# Designing a minibinder against 7,8-dihydroneopterin aldolase

The target was 7,8-dihydroneopterin aldolase, an enzyme of folate biosynthesis, and the starting design was a helical minibinder of 66 residues.

Target sequence: MGIIKLKNIRTFSYHGCLVEESKIGSNYKVDLEIKTDLRKSSLSDNLCDTVDYVLLNQIVVEEMAVRSQLLEHVAYRIIKRIFAESASVTRIIVAVSKLNPPIGGDVEAVTIEIEEYRN

Starting design: NLSDEYLAGLSFEEQIREIIRSFIHHYDNIVGAAPIMTPEQRKQAFQDLIDFHVEQLDKAFERAAQ

Folding the sequences together gives this model.
């Protein structure tokens, strides 16, 4: 088994319950970790035997472009879509961070992190 | 928080202060995201920032006139 990580996927997105968040948007970071068997692709050197990280990045960017009120909602959309489009993935950890959130004080980020297994 | 209910409970001066604080906060967010935006996206984001806060200022002046 192996792990593929994508770190610091940056988007400008419109998630949140506050009216200003839906109209002005916020700065987001997504960190993604997937568990998959990397031995076959390590031996074959074939793209069809691995999980394409270009596809993983595309899924994250596309789902983050669709507004949600809750960060866990968009996190689950990302998870569901990765499981559906990459059959070899057995575990997903996604962390969605709203940077410099409008919650008062000097808070660097609010992060929602979800771990899901295929079964 | 720039909800109508929250702002209406503040004095005019405090409404203006909250609107300015919000503008600065969201301006910083757009600047931080500028490297990942197209020129058109950046222009639209600043326009949205201005339009929303001008609307809040208009509401604050309207409340003060009542």
């Amino acid at each position: 088994m192996g792990i593929i990580k994508l770190k610091n996927i940056r988007t400008f997105s419109y998630h949140g319950c506050l009216v200003e968040e839906s109209k002005i948007g916020s700065n987001y970071k997504v960190d993604l970790e997937i568990k998959t068997d990397l031995r076959k692709s390590s031996l074959s050197d074939n793209l069809c035997d691995t999980v394409d990280y270009v596809l993983l990045n595309q899924i994250v960017v596309e789902e983050m472009a669709v507004r949600s009120q809750l960060l866990e909602h968009v996190a689950y959309r990302i998870i569901k879509r990765i499981f559906a489009e990459s059959a070899s993935v057995t575990r997903i950890i996604v962390a969605v961070s709203k940077l410099n959130p409008p919650i008062g004080g000097d808070v660097e980020a609010v992060t929602i992190e979800i771990e899901e297994y295929r079964n | 928080n720039l909800s109508d209910e929250y702002l209406a409970g503040l004095s005019f001066e405090e409404q203006i202060r909250e609107i300015i604080r919000s503008f600065i906060h969201h301006y910083d967010n757009i600047v931080g995201a500028a490297p990942i935006m197209t020129p058109e996206q950046r222009k639209q984001a600043f326009q949205d920032l201005i339009d929303f806060h001008v609307e809040q200022l208009d509401k604050a002046f309207e409340r003060a006139a009542q």

The binder's second helix lay across target F12, I24, N100 and P102, with H25 and N29 hydrogen-bonding to N100. In the following loop, I36 and M37 covered the target strand from R10 to F12. From the third helix, L49 and F52 rested on the target helix spanning V19 to I24, while L2 made a backbone hydrogen bond with target E20.

Every structure here, and every gain, loss or tie, came from computation rather than measurement. Substitutions always refer to the binder, and each variant was compared with the working design, the best one up to that point.

## 1. D28E + M37A + E55S

Predicted binding was weaker with D28E + M37A + E55S. No reliable pose emerged. M37 had lain against target F12, whereas D28 and E55 only grazed the target, so lost hydrophobic cover is a plausible but unproven cause.

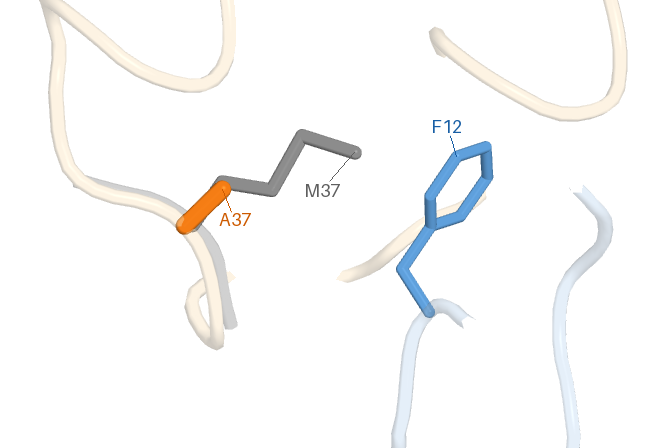
M37A beside target F12, with the old side chain gray, the new one orange and the target blue. In every panel, a dashed line is a polar contact in that particular model; the text counts only contacts that most of the models share.

## 2. H25F

H25F left predicted binding about the same. Histidine had hydrogen-bonded to the backbone of target N100 and packed against N100 and P102. Phenylalanine gave up the bond but also reached P101, perhaps an even trade. H25 stayed.

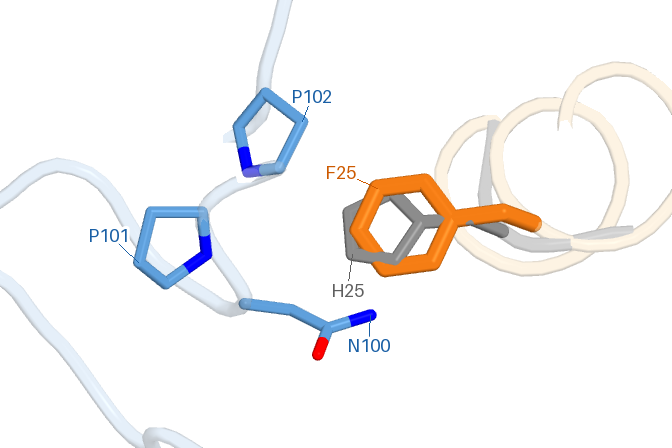
H25F with target N100, P101 and P102.

## 3. L2N + N29R + G32S

The L2N + N29R + G32S variant was expected to be a weaker binder. Previously, L2 had bonded to target E20, N29 had bonded to N100, and G32 had skirted R10 and N27. Without a dependable new pose, the changes could not be traced.

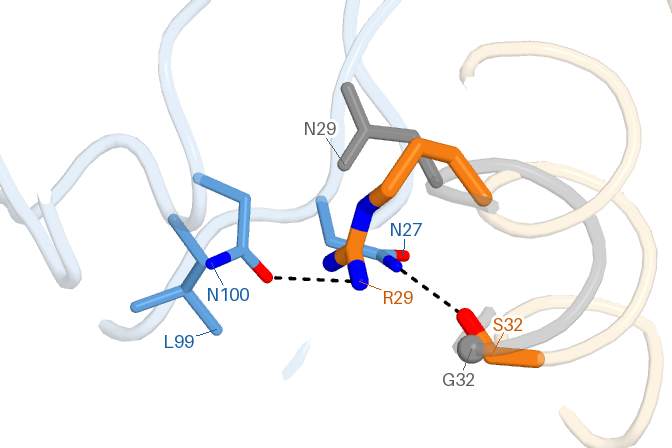
N29R and G32S near target N27, L99 and N100.

## 4. P35D

P35D strengthened predicted binding. The loop proline had made no lasting contact, but the negatively charged aspartate formed a salt bridge with target R10. The backbone of binder G32 also gained hydrogen bonds to R10 and N27, although binder H26 lost touch with P102. This became the working design.

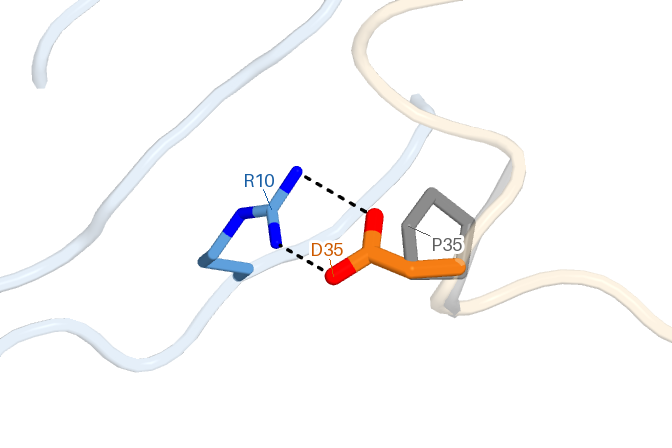
P35D beside target R10.

## 5. F12L + H25F + D35P

With F12L + H25F + D35P, predicted binding was weaker. Binder position 12 made no steady contact either way, and F25 again traded a hydrogen bond for packing. Restoring proline removed the bridge to target R10, and both G32 bonds disappeared. Since H25F alone had been neutral, D35P was the likeliest cause.

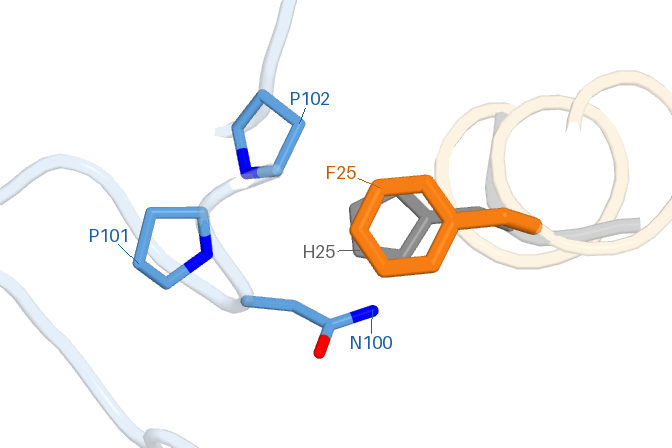
H25F against target N100, P101 and P102.

## 6. F52T

F52T made little difference to predicted binding. Phenylalanine had covered target V19, E20, K23 and I24, while the smaller threonine reached only I24. A new salt bridge between binder E55 and target K23 may have compensated. F52 was retained.

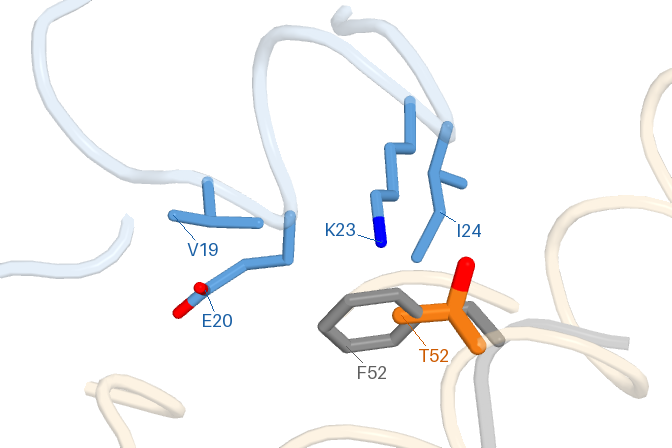
F52T facing target V19, E20, K23 and I24.

## 7. D35Q

D35Q was expected to give a weaker binder. Glutamine is polar but uncharged, and it lost the salt bridge to target R10, while binder G32 lost its bond to the same arginine. This single substitution suggested that polarity alone was not enough here.

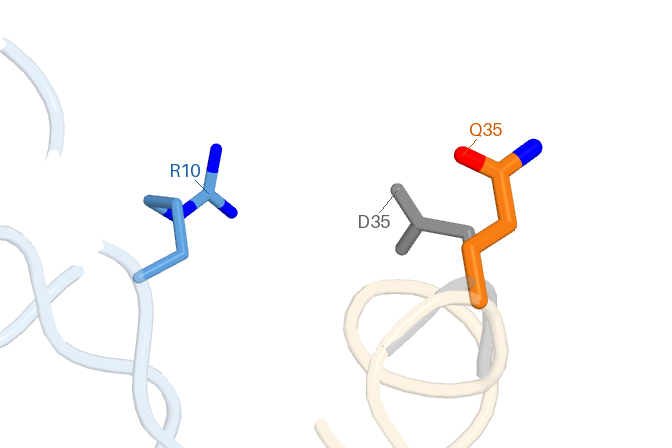
D35Q near target R10.

## 8. D35E + M37S + H53R

Predicted binding was much weaker for D35E + M37S + H53R, which had no credible pose. D35 had paired with target R10, M37 had covered F12, and H53 had brushed I24. Glutamate preserved the charge, but its longer reach could not be judged separately from the other changes.

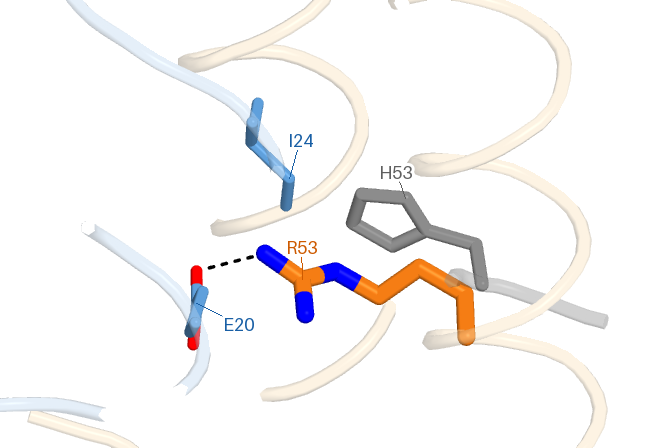
H53R near target E20 and I24.

## 9. E18V + H26W

The E18V + H26W variant was expected to be a stronger binder. Binder position 18 made no steady contact before or after. H26 had packed only against target I24, whereas the broad tryptophan ring spanned E20, E21, I24 and P102. That wider coverage probably outweighed a few packing losses elsewhere, though H26W was not tested alone. Both substitutions were carried forward.

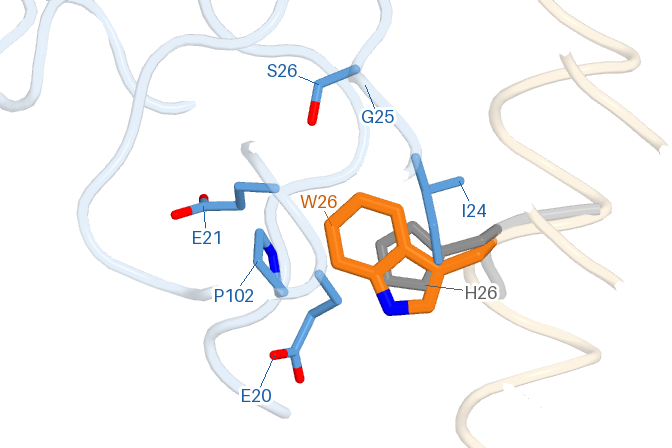
H26W among target E20, E21, I24 and P102.

## 10. D28E + I30P

D28E + I30P made predicted binding far weaker. Both positions went from marginal contact to none that lasted. Binder G32 lost its bonds to target R10 and N27, and A33 came away from N27. Proline cannot donate a backbone hydrogen bond, so it may have distorted this end of the second helix.

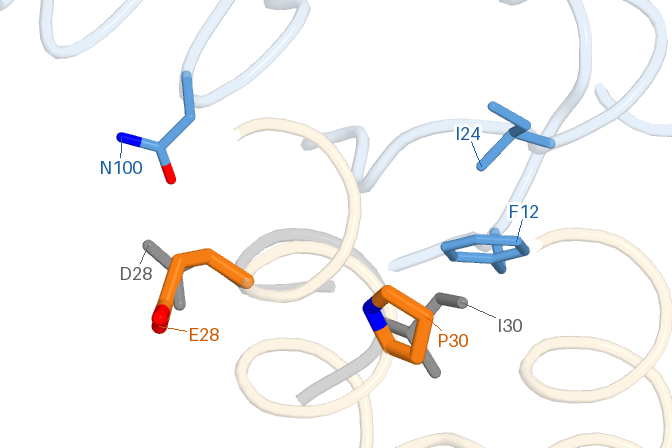
I30P and D28E near target F12, I24 and N100.

## 11. L2K + N29L

A much weaker binder was predicted for L2K + N29L. Lysine lost the light contact L2 had with target E20. L29 packed against target N100, but its nonpolar side chain could not replace the asparagine's hydrogen bond. The H25 bond to N100 and the D35 bridge to R10 also vanished, suggesting a disturbance beyond one contact.

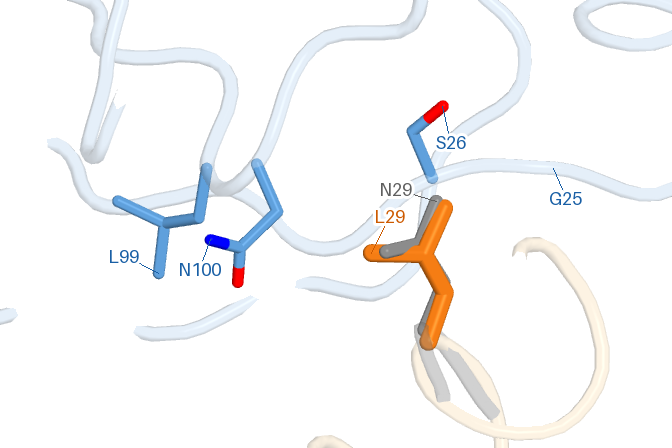
N29L beside target G25, S26, L99 and N100.

## 12. R17E + G32A + D48N

Predicted binding was stronger with R17E + G32A + D48N. Binder position 17 stayed clear of the target. A32 kept the backbone bond to target R10, though not to N27, and alanine generally suits helices better than glycine. Where D48 had only grazed target K23 and I24, N48 hydrogen-bonded to the K23 backbone, plausibly through its amide donor. Binder I30 also regained packing against target F12. No single substitution could be credited, and all three entered the working design.

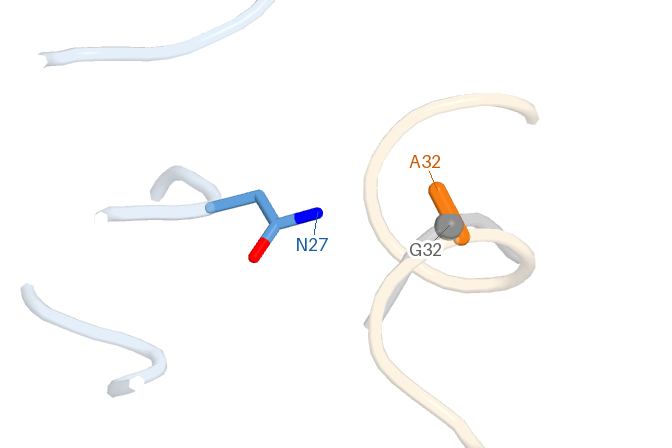
G32A beside target N27.

## 13. N29Y + D35K + E55R

For N29Y + D35K + E55R, predicted binding was far weaker. The two charge reversals removed the D35 bridge to target R10 and the E55 bridge to K23, which the working design now had. Bulky Y29 exchanged the N100 bond for one to target S26 and packed against P101 and P102. The binder shifted, and H25 lost its contacts with N100 and P102.

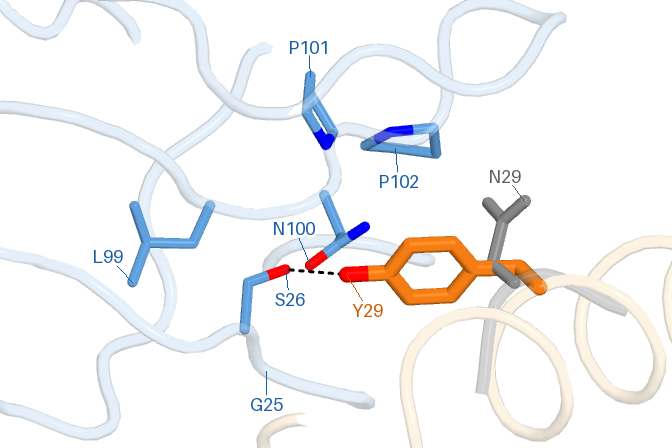
N29Y near target S26, N100, P101 and P102, with the old binder laid onto the new pose.

## 14. W26Y + N48D

W26Y + N48D was expected to be a weaker binder. The smaller tyrosine ring kept target E20 and I24 but no longer reached E21 or P102. Aspartate lost the hydrogen bond to the target K23 backbone. Either loss could have mattered.

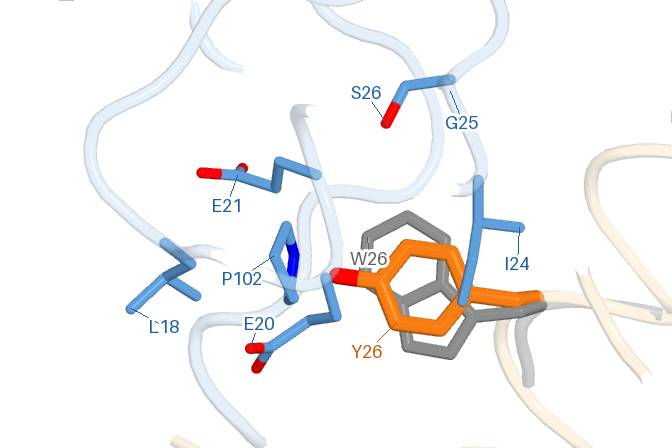
W26Y with target E20, E21, I24 and P102.

## 15. F52M

F52M weakened predicted binding. Phenylalanine now rested on target E20 and I24, whereas methionine met V19, E20 and K23. Binder L49 also left target I24, and binder I30 moved from target F12 to I24. Threonine, tolerated in an earlier design, had kept position 52 against I24, so that contact may have mattered more than size.

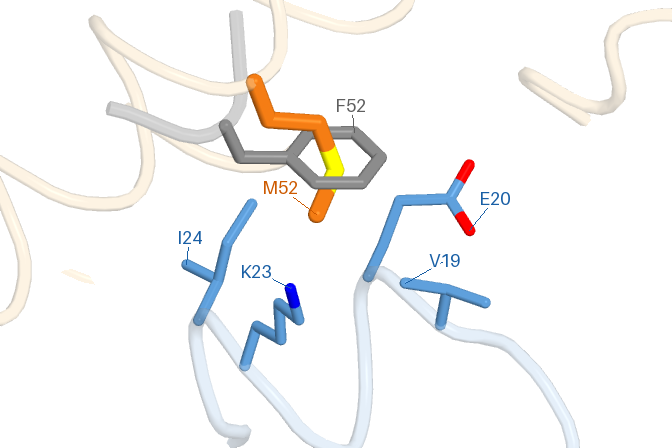
F52M facing target V19, E20, K23 and I24.

## 16. L2I

Predicted binding was essentially unchanged by L2I. Isoleucine lost the packing against target E20 but kept the backbone hydrogen bond, which needs no particular side chain. L2 remained.

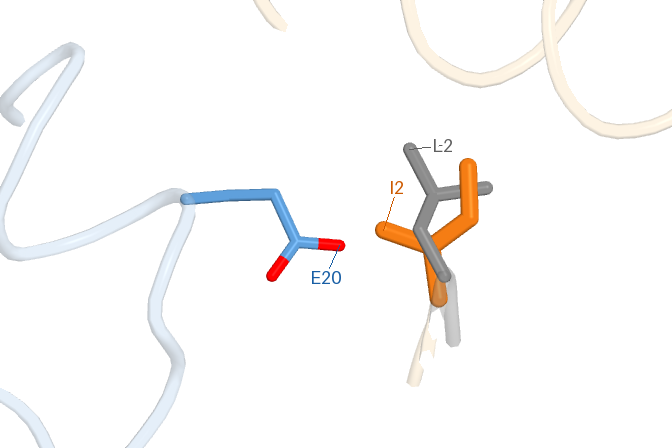
L2I beside target E20.

## 17. I24E + W26Y + N48D

I24E + W26Y + N48D gave weaker predicted binding. Binder position 24 had no steady target contact in either form. As in variant 14, Y26 missed target E21 and P102 and D48 lost the K23 backbone bond, so the glutamate offered no evident rescue.

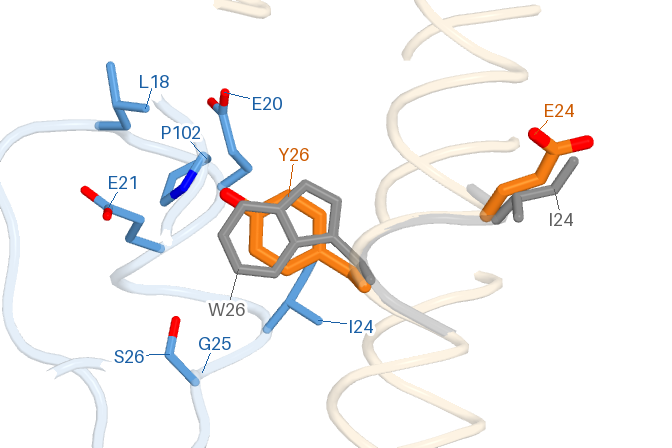
W26Y and binder I24E, with target E20, E21, I24 and P102.

## 18. I36V + A45L

The I36V + A45L variant was expected to be a far weaker binder. Valine, one carbon shorter, lost the packing against target R10 and T11. L45 reached target F12, which alanine had not, but binder I30 lost it. Both A32 and D35 let go of R10. A shortened loop contact, crowding by leucine, or both could have been responsible.

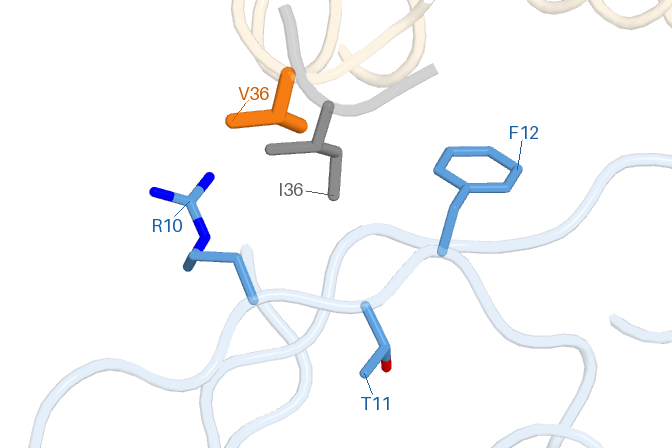
I36V beside target R10, T11 and F12.

## What this target wants from a binder

The best design was variant 12, carrying R17E + E18V + H26W + G32A + P35D + D48N. It had a confidently modelled interface and was expected to be a far stronger binder than the starting design.

Final design: NLSDEYLAGLSFEEQIEVIIRSFIHWYDNIVAAADIMTPEQRKQAFQNLIDFHVEQLDKAFERAAQ

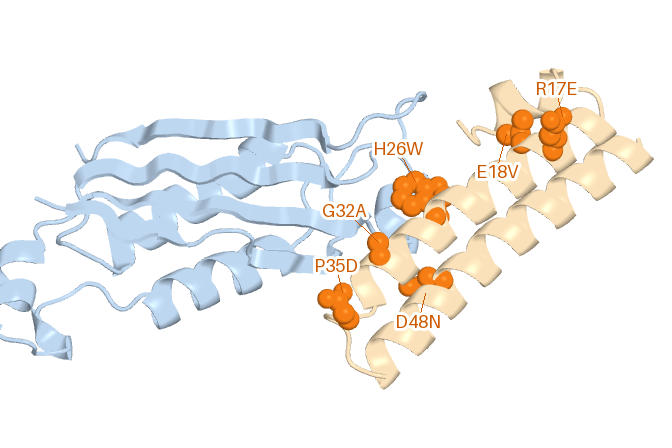
The final complex, with the target pale blue, the binder pale orange and side chains that differ from the start as orange spheres.

The predictions most clearly favored an acidic residue at binder position 35, where aspartate paired with target R10. Around it, they favored a small residue at 32 with its backbone bonded to R10, isoleucine at 36 against R10 and T11, and hydrophobic I30, A33 and M37 over target F12.

Elsewhere, the preferred designs had a large aromatic, W26, spanning target E20, E21, I24 and P102, and a compact polar N29 bonded to N100. They also placed L49 and F52 against target I24, and met K23 with an amide at 48 and an acid at 55. Most of these preferences came from combined substitutions and so remain tentative. Phenylalanine at 25, isoleucine at 2 and threonine at 52 were each tolerated.

The predictions argued against neutral or positive residues at 35 and methionine at 52. With less certainty, they disfavored proline within the second helix, bulky replacements for N29, and smaller side chains at 36 or 37.